Biochemist: The target is a PAAR domain-containing protein: MRKIIVKSSPTSTGGKVLEGIETITIDGFGTTLIGMQASCPACLKRVGNIVAKGPHQQFIKGIPIALEGDVVACGCPEGANVLMPLTSRVGVK

The starting binder is an antibody Fv: VH: EVQLVQSGAEVKKPGSSVKVSCKASGYDDEYDPFHWVRQAPGQGLEWIGEIIPFNGNTKYNQKFKDRATLTVDKSTSTAYMELSSLRSEDTAVYYCARFDIERRIEGFAVWGQGTLVTVSS VL: DIQMTQSPSSVSASVGDRVTITCKASQSIEDYRAWYQQKPGKSPKLLIYKGSNLASGVPSRFSDSGSGTDFTLTISSLQPEDFATYFCQQLYSYPATFGGGTKVEIK

The predicted pose of the binder on its target:
Amino acid sequence: MRKIIVKSSPTSTGGKVLEGIETITIDGFGTTLIGMQASCPACLKRVGNIVAKGPHQQFIKGIPIALEGDVVACGCPEGANVLMPLTSRVGVK
Amino acid sequence: EVQLVQSGAEVKKPGSSVKVSCKASGYDDEYDPFHWVRQAPGQGLEWIGEIIPFNGNTKYNQKFKDRATLTVDKSTSTAYMELSSLRSEDTAVYYCARFDIERRIEGFAVWGQGTLVTVSS
Amino acid sequence: DIQMTQSPSSVSASVGDRVTITCKASQSIEDYRAWYQQKPGKSPKLLIYKGSNLASGVPSRFSDSGSGTDFTLTISSLQPEDFATYFCQQLYSYPATFGGGTKVEIK
Repeated sequence: MRKIIVKSSPTSTGGKVLEGIETITIDGFGTTLIGMQASCPACLKRVGNIVAKGPHQQFIKGIPIALEGDVVACGCPEGANVLMPLTSRVGVK
Repeated sequence: EVQLVQSGAEVKKPGSSVKVSCKASGYDDEYDPFHWVRQAPGQGLEWIGEIIPFNGNTKYNQKFKDRATLTVDKSTSTAYMELSSLRSEDTAVYYCARFDIERRIEGFAVWGQGTLVTVSS
Repeated sequence: DIQMTQSPSSVSASVGDRVTITCKASQSIEDYRAWYQQKPGKSPKLLIYKGSNLASGVPSRFSDSGSGTDFTLTISSLQPEDFATYFCQQLYSYPATFGGGTKVEIK
């Protein structure tokens, strides 16, 4: 089960998700989509787009919802900056 | 609205060390590194390194790795740069600077006022 | 290290002139670049970041254009407050590096 990512969700390099849809929330945090941005303090490219990894079957207005394990395209080696869940309560199979 | 306030000017002898402080006031984002940059009189800008308040991790310009030490005190939102084995060519204004990652400003949006360090015998 | 070669080192100009300052990176830095203005005795001030984004409060007469290796700061109509030194910077890879600077002086 992959958890749904929301604004403020942590990343594996110590960053956080910077965006989420304010009107579609989980525990008060906006739901994050592929292509939204997350930070990375571990590289000079401080901000990167969220890139999908693996299958995505939930969409908002045609854009996939970001999930646990999706990656941030920052300056770190490809795949190193991974989205982590802020909460364990909501996910998709 | 983040401001960076640095410690005052210092006069040092060759071979000694200097420690410059940089205090953040206003909102302070622990995920936003403090960067250190120096400028010799009439010269350009040179990046020394950075430190991330969140975990204390550092990156150094190789030129300074043997002599520079960056630390941070999260409880006071204060970063420190210590430069050892000072030489006359270390005479410069030392700046701290930060991005504003929350607003996606990927450049040094905020600068301290600078600290002049003079190294003379 | 990525070298940033900035030219010219100085330019004499009059109010109203178009001023261009060029910067060349020793390898592609994509759009991970910034421009700073520095007046004597003052800290640098961010003008442009991440390609062509203007920092808050920076007038629209300042612009950036170019590629990942060759790019230009343009001041479309120089104003009295624009007499300063300008620096380019790459933020693509460690260590962050700056161009050598361009002093814009009154003619």

Where do they meet?

Structural biologist: Mainly along target residues G14 to E19 and P41 to V47, which mix charged and hydrophobic side chains. I label binder residues VH or VL, numbered sequentially along each chain. Structures and binding changes alike are computed predictions, not measurements.

Biochemist: Each candidate alters the parent, the best design so far. VH I52, in CDR-H2, rests against target P41. Does the replacement I52Y weaken or strengthen the grip?

Structural biologist: It greatly strengthens the predicted grip and joins the parent. Tyrosine keeps the P41 contact, reaches target G14 and hydrogen-bonds to its backbone, which glycine leaves accessible. That probably outweighs a lost hydrogen bond between VH H35 and target R46.

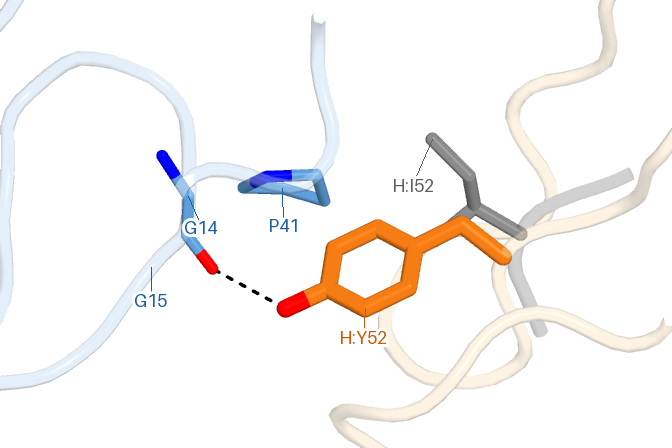
VH I52Y, with the old side chain gray, the new one orange, and target G14, G15 and P41 blue. These views use one predicted model apiece and draw its polar contacts as dashes; a bond that most other predictions lack is treated as absent in the text.

Biochemist: VL E30, in CDR-L1, forms a salt bridge with target K45. E30Y: keep or toss?

Structural biologist: Toss; predicted binding worsens sharply. No reliable pose emerges, plausibly because neutral tyrosine cannot replace the charge pairing.

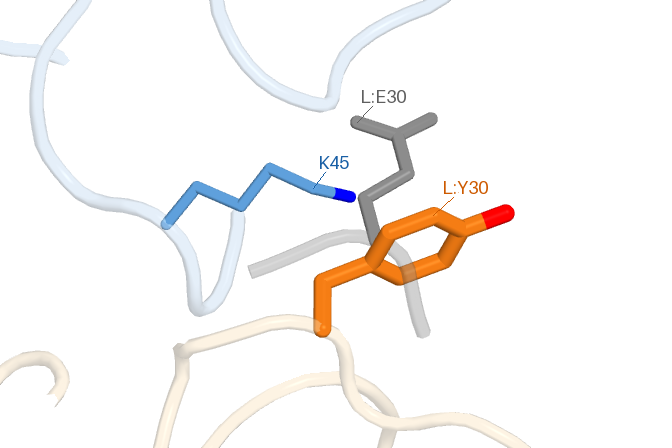
VL E30Y with target K45.

Biochemist: VH R104, in CDR-H3, lies against target L18 and E19, pairs with E19's charge and hydrogen-bonds to Q37. Is R104V harmful or helpful?

Structural biologist: Harmful, in the prediction. Valine touches only target V47, which VH I101 stops contacting. It seems too short and nonpolar to serve arginine's partners.

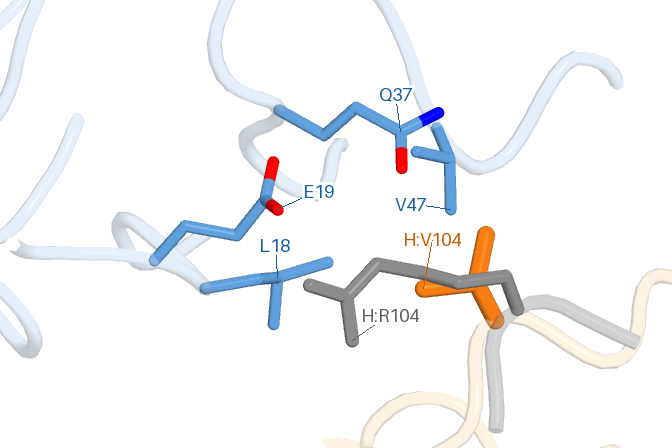
VH R104V with target L18, E19, Q37 and V47.

Biochemist: VL A96, in CDR-L3, just grazes target L44. Does the A96Y variant hold on more tightly?

Structural biologist: Seemingly not; its modelled grip loosens greatly. Its placement is uncertain, but there may be no room for a ring.

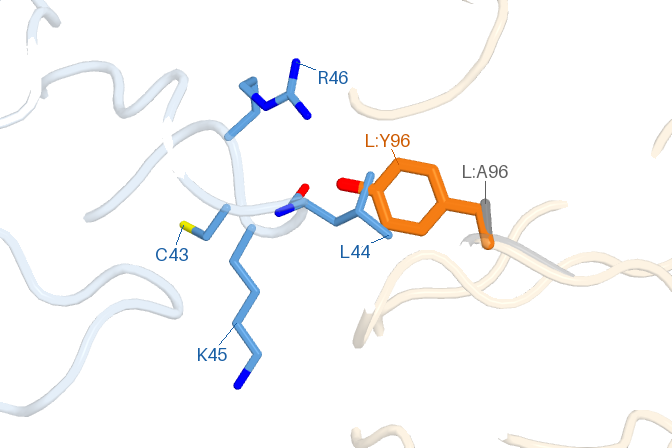
VL A96Y overlaid on the parent's pose, with target C43, L44, K45 and R46.

Biochemist: VH E50, in CDR-H2, makes a salt bridge with target R46. Does E50Y weaken or strengthen binding?

Structural biologist: It weakens predicted binding severely, leaving no dependable pose. Target R46 probably needs that negative partner, and the added bulk may also hurt.

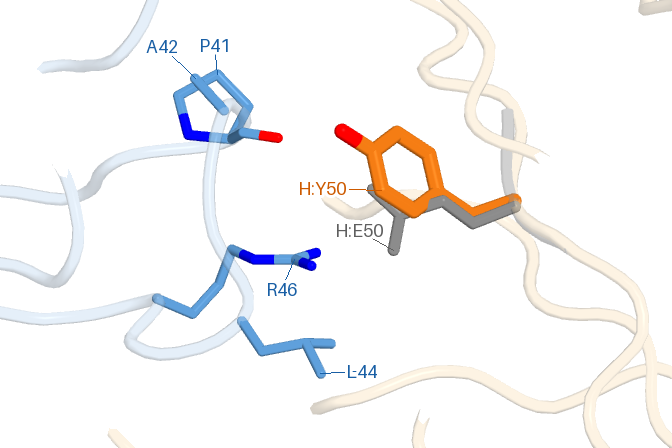
VH E50Y overlaid on the parent's pose, with target P41, A42, L44 and R46.

Biochemist: VL Y32, in CDR-L1, leans on target K45. Keep or toss Y32G?

Structural biologist: Toss; computed binding is far worse. Glycine makes no stable contact, and VL Y92 loses K45 too. Removing the side chain likely leaves that lysine poorly supported.

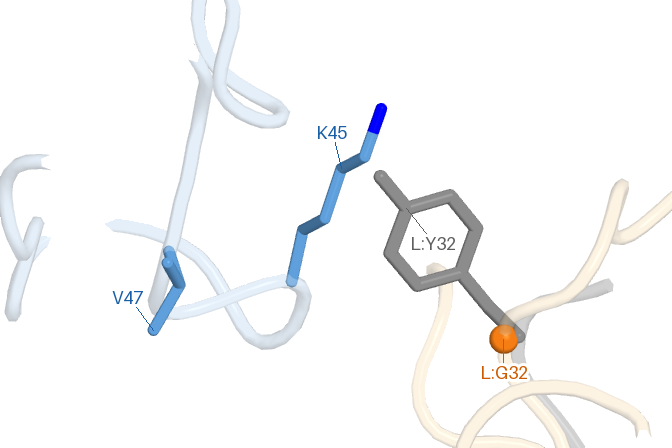
VL Y32G with target K45 and V47.

Biochemist: Back to VL A96 and its glancing contact with target L44. Is A96W harmful or helpful?

Structural biologist: Very harmful, the prediction says, with no trustworthy pose. Both large rings fare badly here, which suggests a tight space.

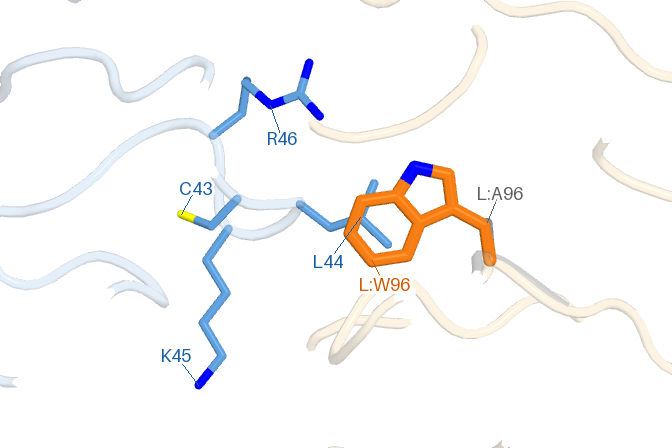
VL A96W overlaid on the parent's pose, with target C43, L44, K45 and R46.

Biochemist: VH Y31, in CDR-H1, sits against target K16 in the parent. Does Y31F hold on more tightly?

Structural biologist: Seemingly not; its predicted grip stays similar, so the parent stands. Phenylalanine keeps the K16 contact, implying that the hydroxyl is dispensable.

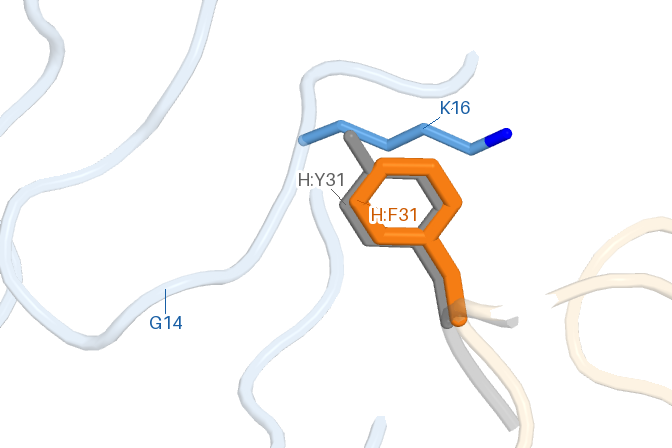
VH Y31F with target G14 and K16.

Biochemist: VL Y94, in CDR-L3, contacts target C43 and L44 and hydrogen-bonds to R46. Does Y94I weaken or strengthen the grip?

Structural biologist: It greatly weakens the modelled grip, and the pose becomes uncertain. Isoleucine lacks both the ring and the hydroxyl, and either could matter.

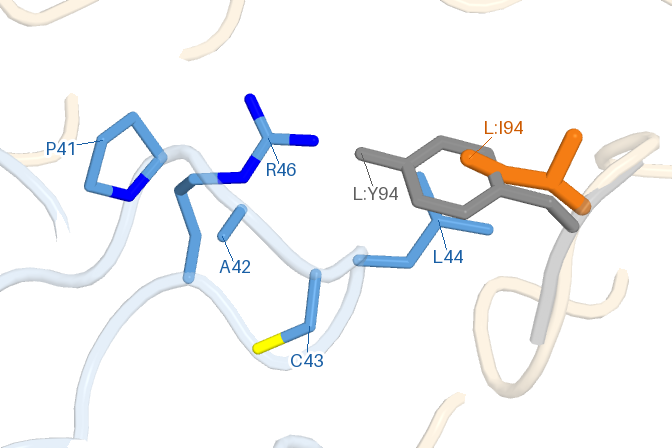
VL Y94I overlaid on the parent's pose, with target P41, A42, C43, L44 and R46.

Biochemist: VH I101, in CDR-H3, nestles among target L18, R46 and V47. I101E: keep or toss?

Structural biologist: Toss; expected binding falls steeply, with no convincing pose. Despite R46's positive charge, this patch apparently favors a hydrophobic partner, perhaps because burying a carboxylate is costly.

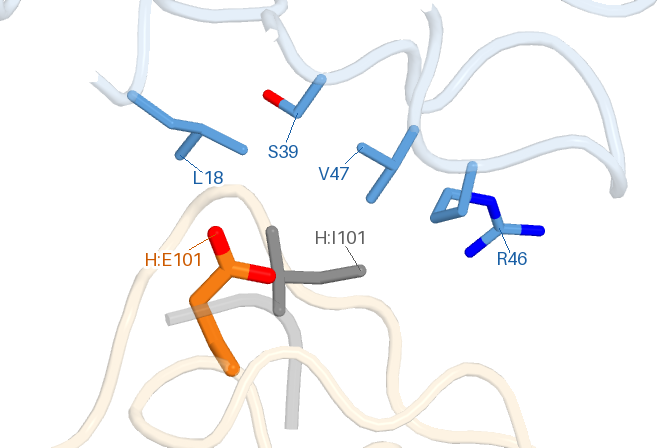
VH I101E overlaid on the parent's pose, with target L18, S39, R46 and V47.

Biochemist: VL S93, in CDR-L3, only brushes target L44. Is S93Y harmful or helpful?

Structural biologist: Harmful to predicted binding. Tyrosine brushes L44 just as lightly, so the contacts don't explain the decline.

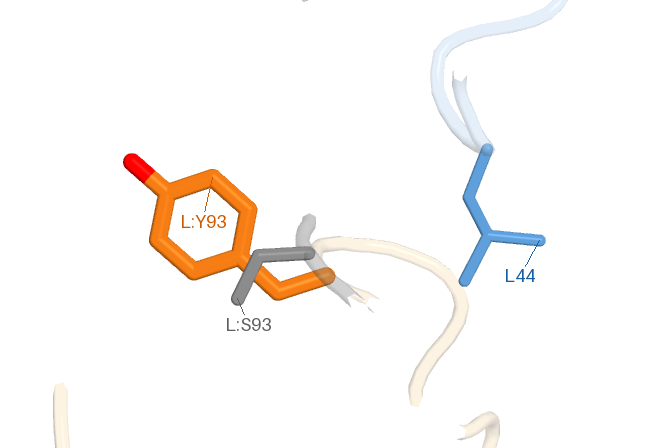
VL S93Y with target L44.

Biochemist: VH E106, in CDR-H3, touches target V47 and hydrogen-bonds to the backbone of R46. Does E106L hold on more tightly?

Structural biologist: Seemingly yes; predicted binding improves, and this becomes the parent. Leucine gives up the hydrogen bond but stays against V47, whose hydrophobic side chain may suit it better. However, VH I101 loses V47, and VH D29 and VH E102 lose salt bridges to target K16, so the contacts explain the gain only partly.

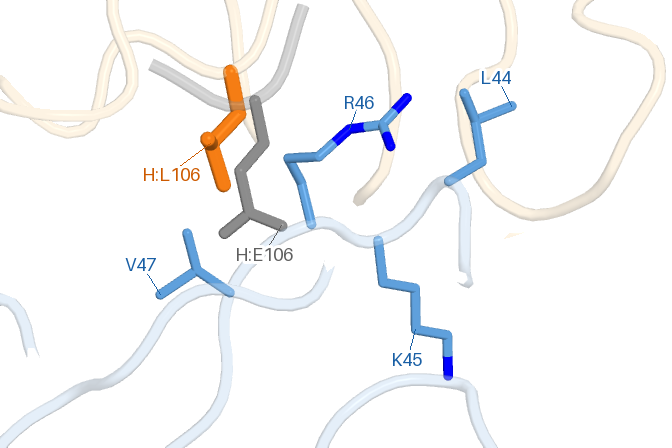
VH E106L with target L44, K45, R46 and V47.

Biochemist: VL Y92, in CDR-L3, rests on target K45. Does Y92G weaken or strengthen the grip?

Structural biologist: Neither; the computed grip is essentially unchanged, and the parent stays. Glycine merely skims target L44 and K45, so this ring appears to contribute little.

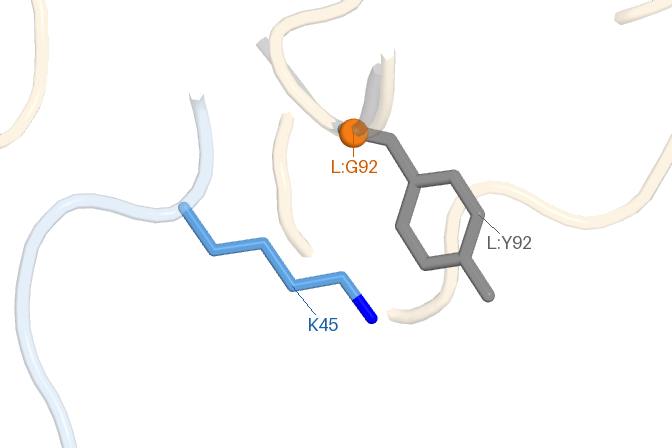
VL Y92G with target K45.

Biochemist: VL Y94 still meets target C43 and L44 and hydrogen-bonds to R46. Y94M: keep or toss?

Structural biologist: Toss; predicted binding is much worse. Methionine retains only L44. Elsewhere, VH D29 regains its salt bridge to target K16, VH Y31 reaches G15 and VH K59 touches A42, without compensating. Taken with isoleucine, this suggests the site needs tyrosine's shape, its hydrogen bond, or both.

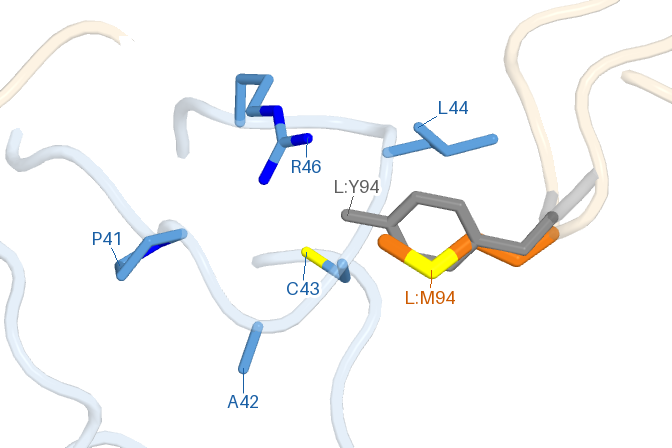
VL Y94M with target P41, A42, C43, L44 and R46.

Biochemist: VL Y32 lies against target K45. Is Y32D harmful or helpful?

Structural biologist: Neither; it is predicted to be roughly neutral and isn't carried forward. Aspartate keeps the contact and adds a salt bridge to K45. But VL K50 now sits near that lysine, and their repulsion may cancel any benefit.

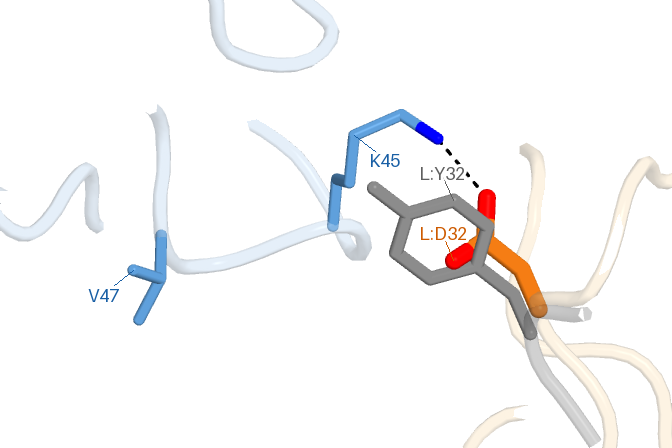
VL Y32D with target K45 and V47.

Biochemist: VH R104 still engages target L18, E19 and Q37. Does R104D hold on more tightly?

Structural biologist: Seemingly not; its modelled grip loosens drastically, with no reliable pose. Like valine, aspartate lacks arginine's reach and positive charge, and it may also repel E19.

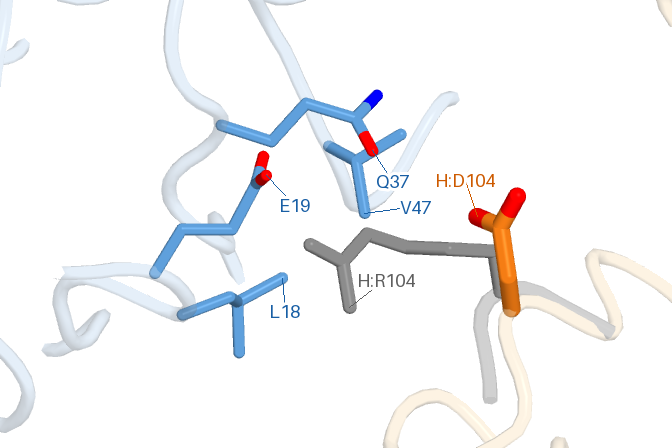
VH R104D with target L18, E19, Q37 and V47.

Biochemist: Take VL Y32 again, alongside target K45. Does Y32E weaken or strengthen binding?

Structural biologist: Neither; predicted binding is about the same, so tyrosine stays. Glutamate lies against K45 without a salt bridge. Given the glycine and aspartate results, having a side chain against that lysine seems more important than its charge or aromaticity.

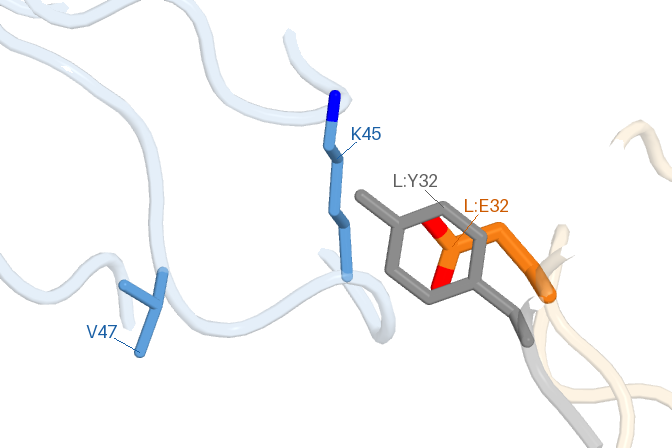
VL Y32E with target K45 and V47.

Biochemist: VH Y31 leans on target K16. Y31Q: keep or toss?

Structural biologist: Toss; computed binding worsens greatly. Glutamine finds no lasting target contact. Since phenylalanine is tolerated, the aromatic ring is probably what counts.

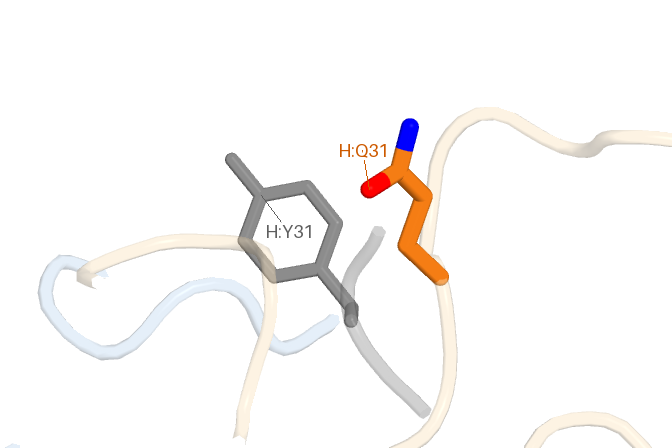
VH Y31Q, with the parent overlaid on the new pose and no target residue close enough to draw.

Biochemist: Which candidate is best overall?

Structural biologist: The one carrying VH I52Y and VH E106L: VH: EVQLVQSGAEVKKPGSSVKVSCKASGYDDEYDPFHWVRQAPGQGLEWIGEIYPFNGNTKYNQKFKDRATLTVDKSTSTAYMELSSLRSEDTAVYYCARFDIERRILGFAVWGQGTLVTVSS VL: DIQMTQSPSSVSASVGDRVTITCKASQSIEDYRAWYQQKPGKSPKLLIYKGSNLASGVPSRFSDSGSGTDFTLTISSLQPEDFATYFCQQLYSYPATFGGGTKVEIK

It is predicted to bind far better than the start, with a confidently modelled interface.

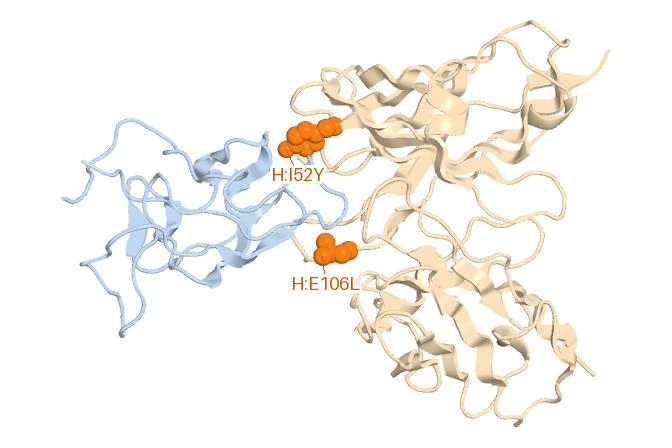
The final complex, with the target pale blue, the binder pale orange, and VH I52Y and VH E106L as orange spheres.

Biochemist: So what does this target want from a binder?

Structural biologist: The predictions favor complementary charges at specific spots: acidic VH E50 for target R46, acidic VL E30 for target K45, and long, basic VH R104 for target E19.

They favor an aromatic ring at VH 31 against target K16, and tyrosines that both pack and hydrogen-bond at VH 52, by target G14 and P41, and at VL 94, by target C43, L44 and R46. Hydrophobic VH I101 and VH L106 suit the patch around target L18 and V47. VL 32 accepts tyrosine or either acid against target K45, while VL 92 can do without its ring.

They disfavor large rings at VL 93 and VL 96, glycine at VL 32, acids at VH 101 and VH 104, and breaking the charge pairs with target R46, K45 and E19.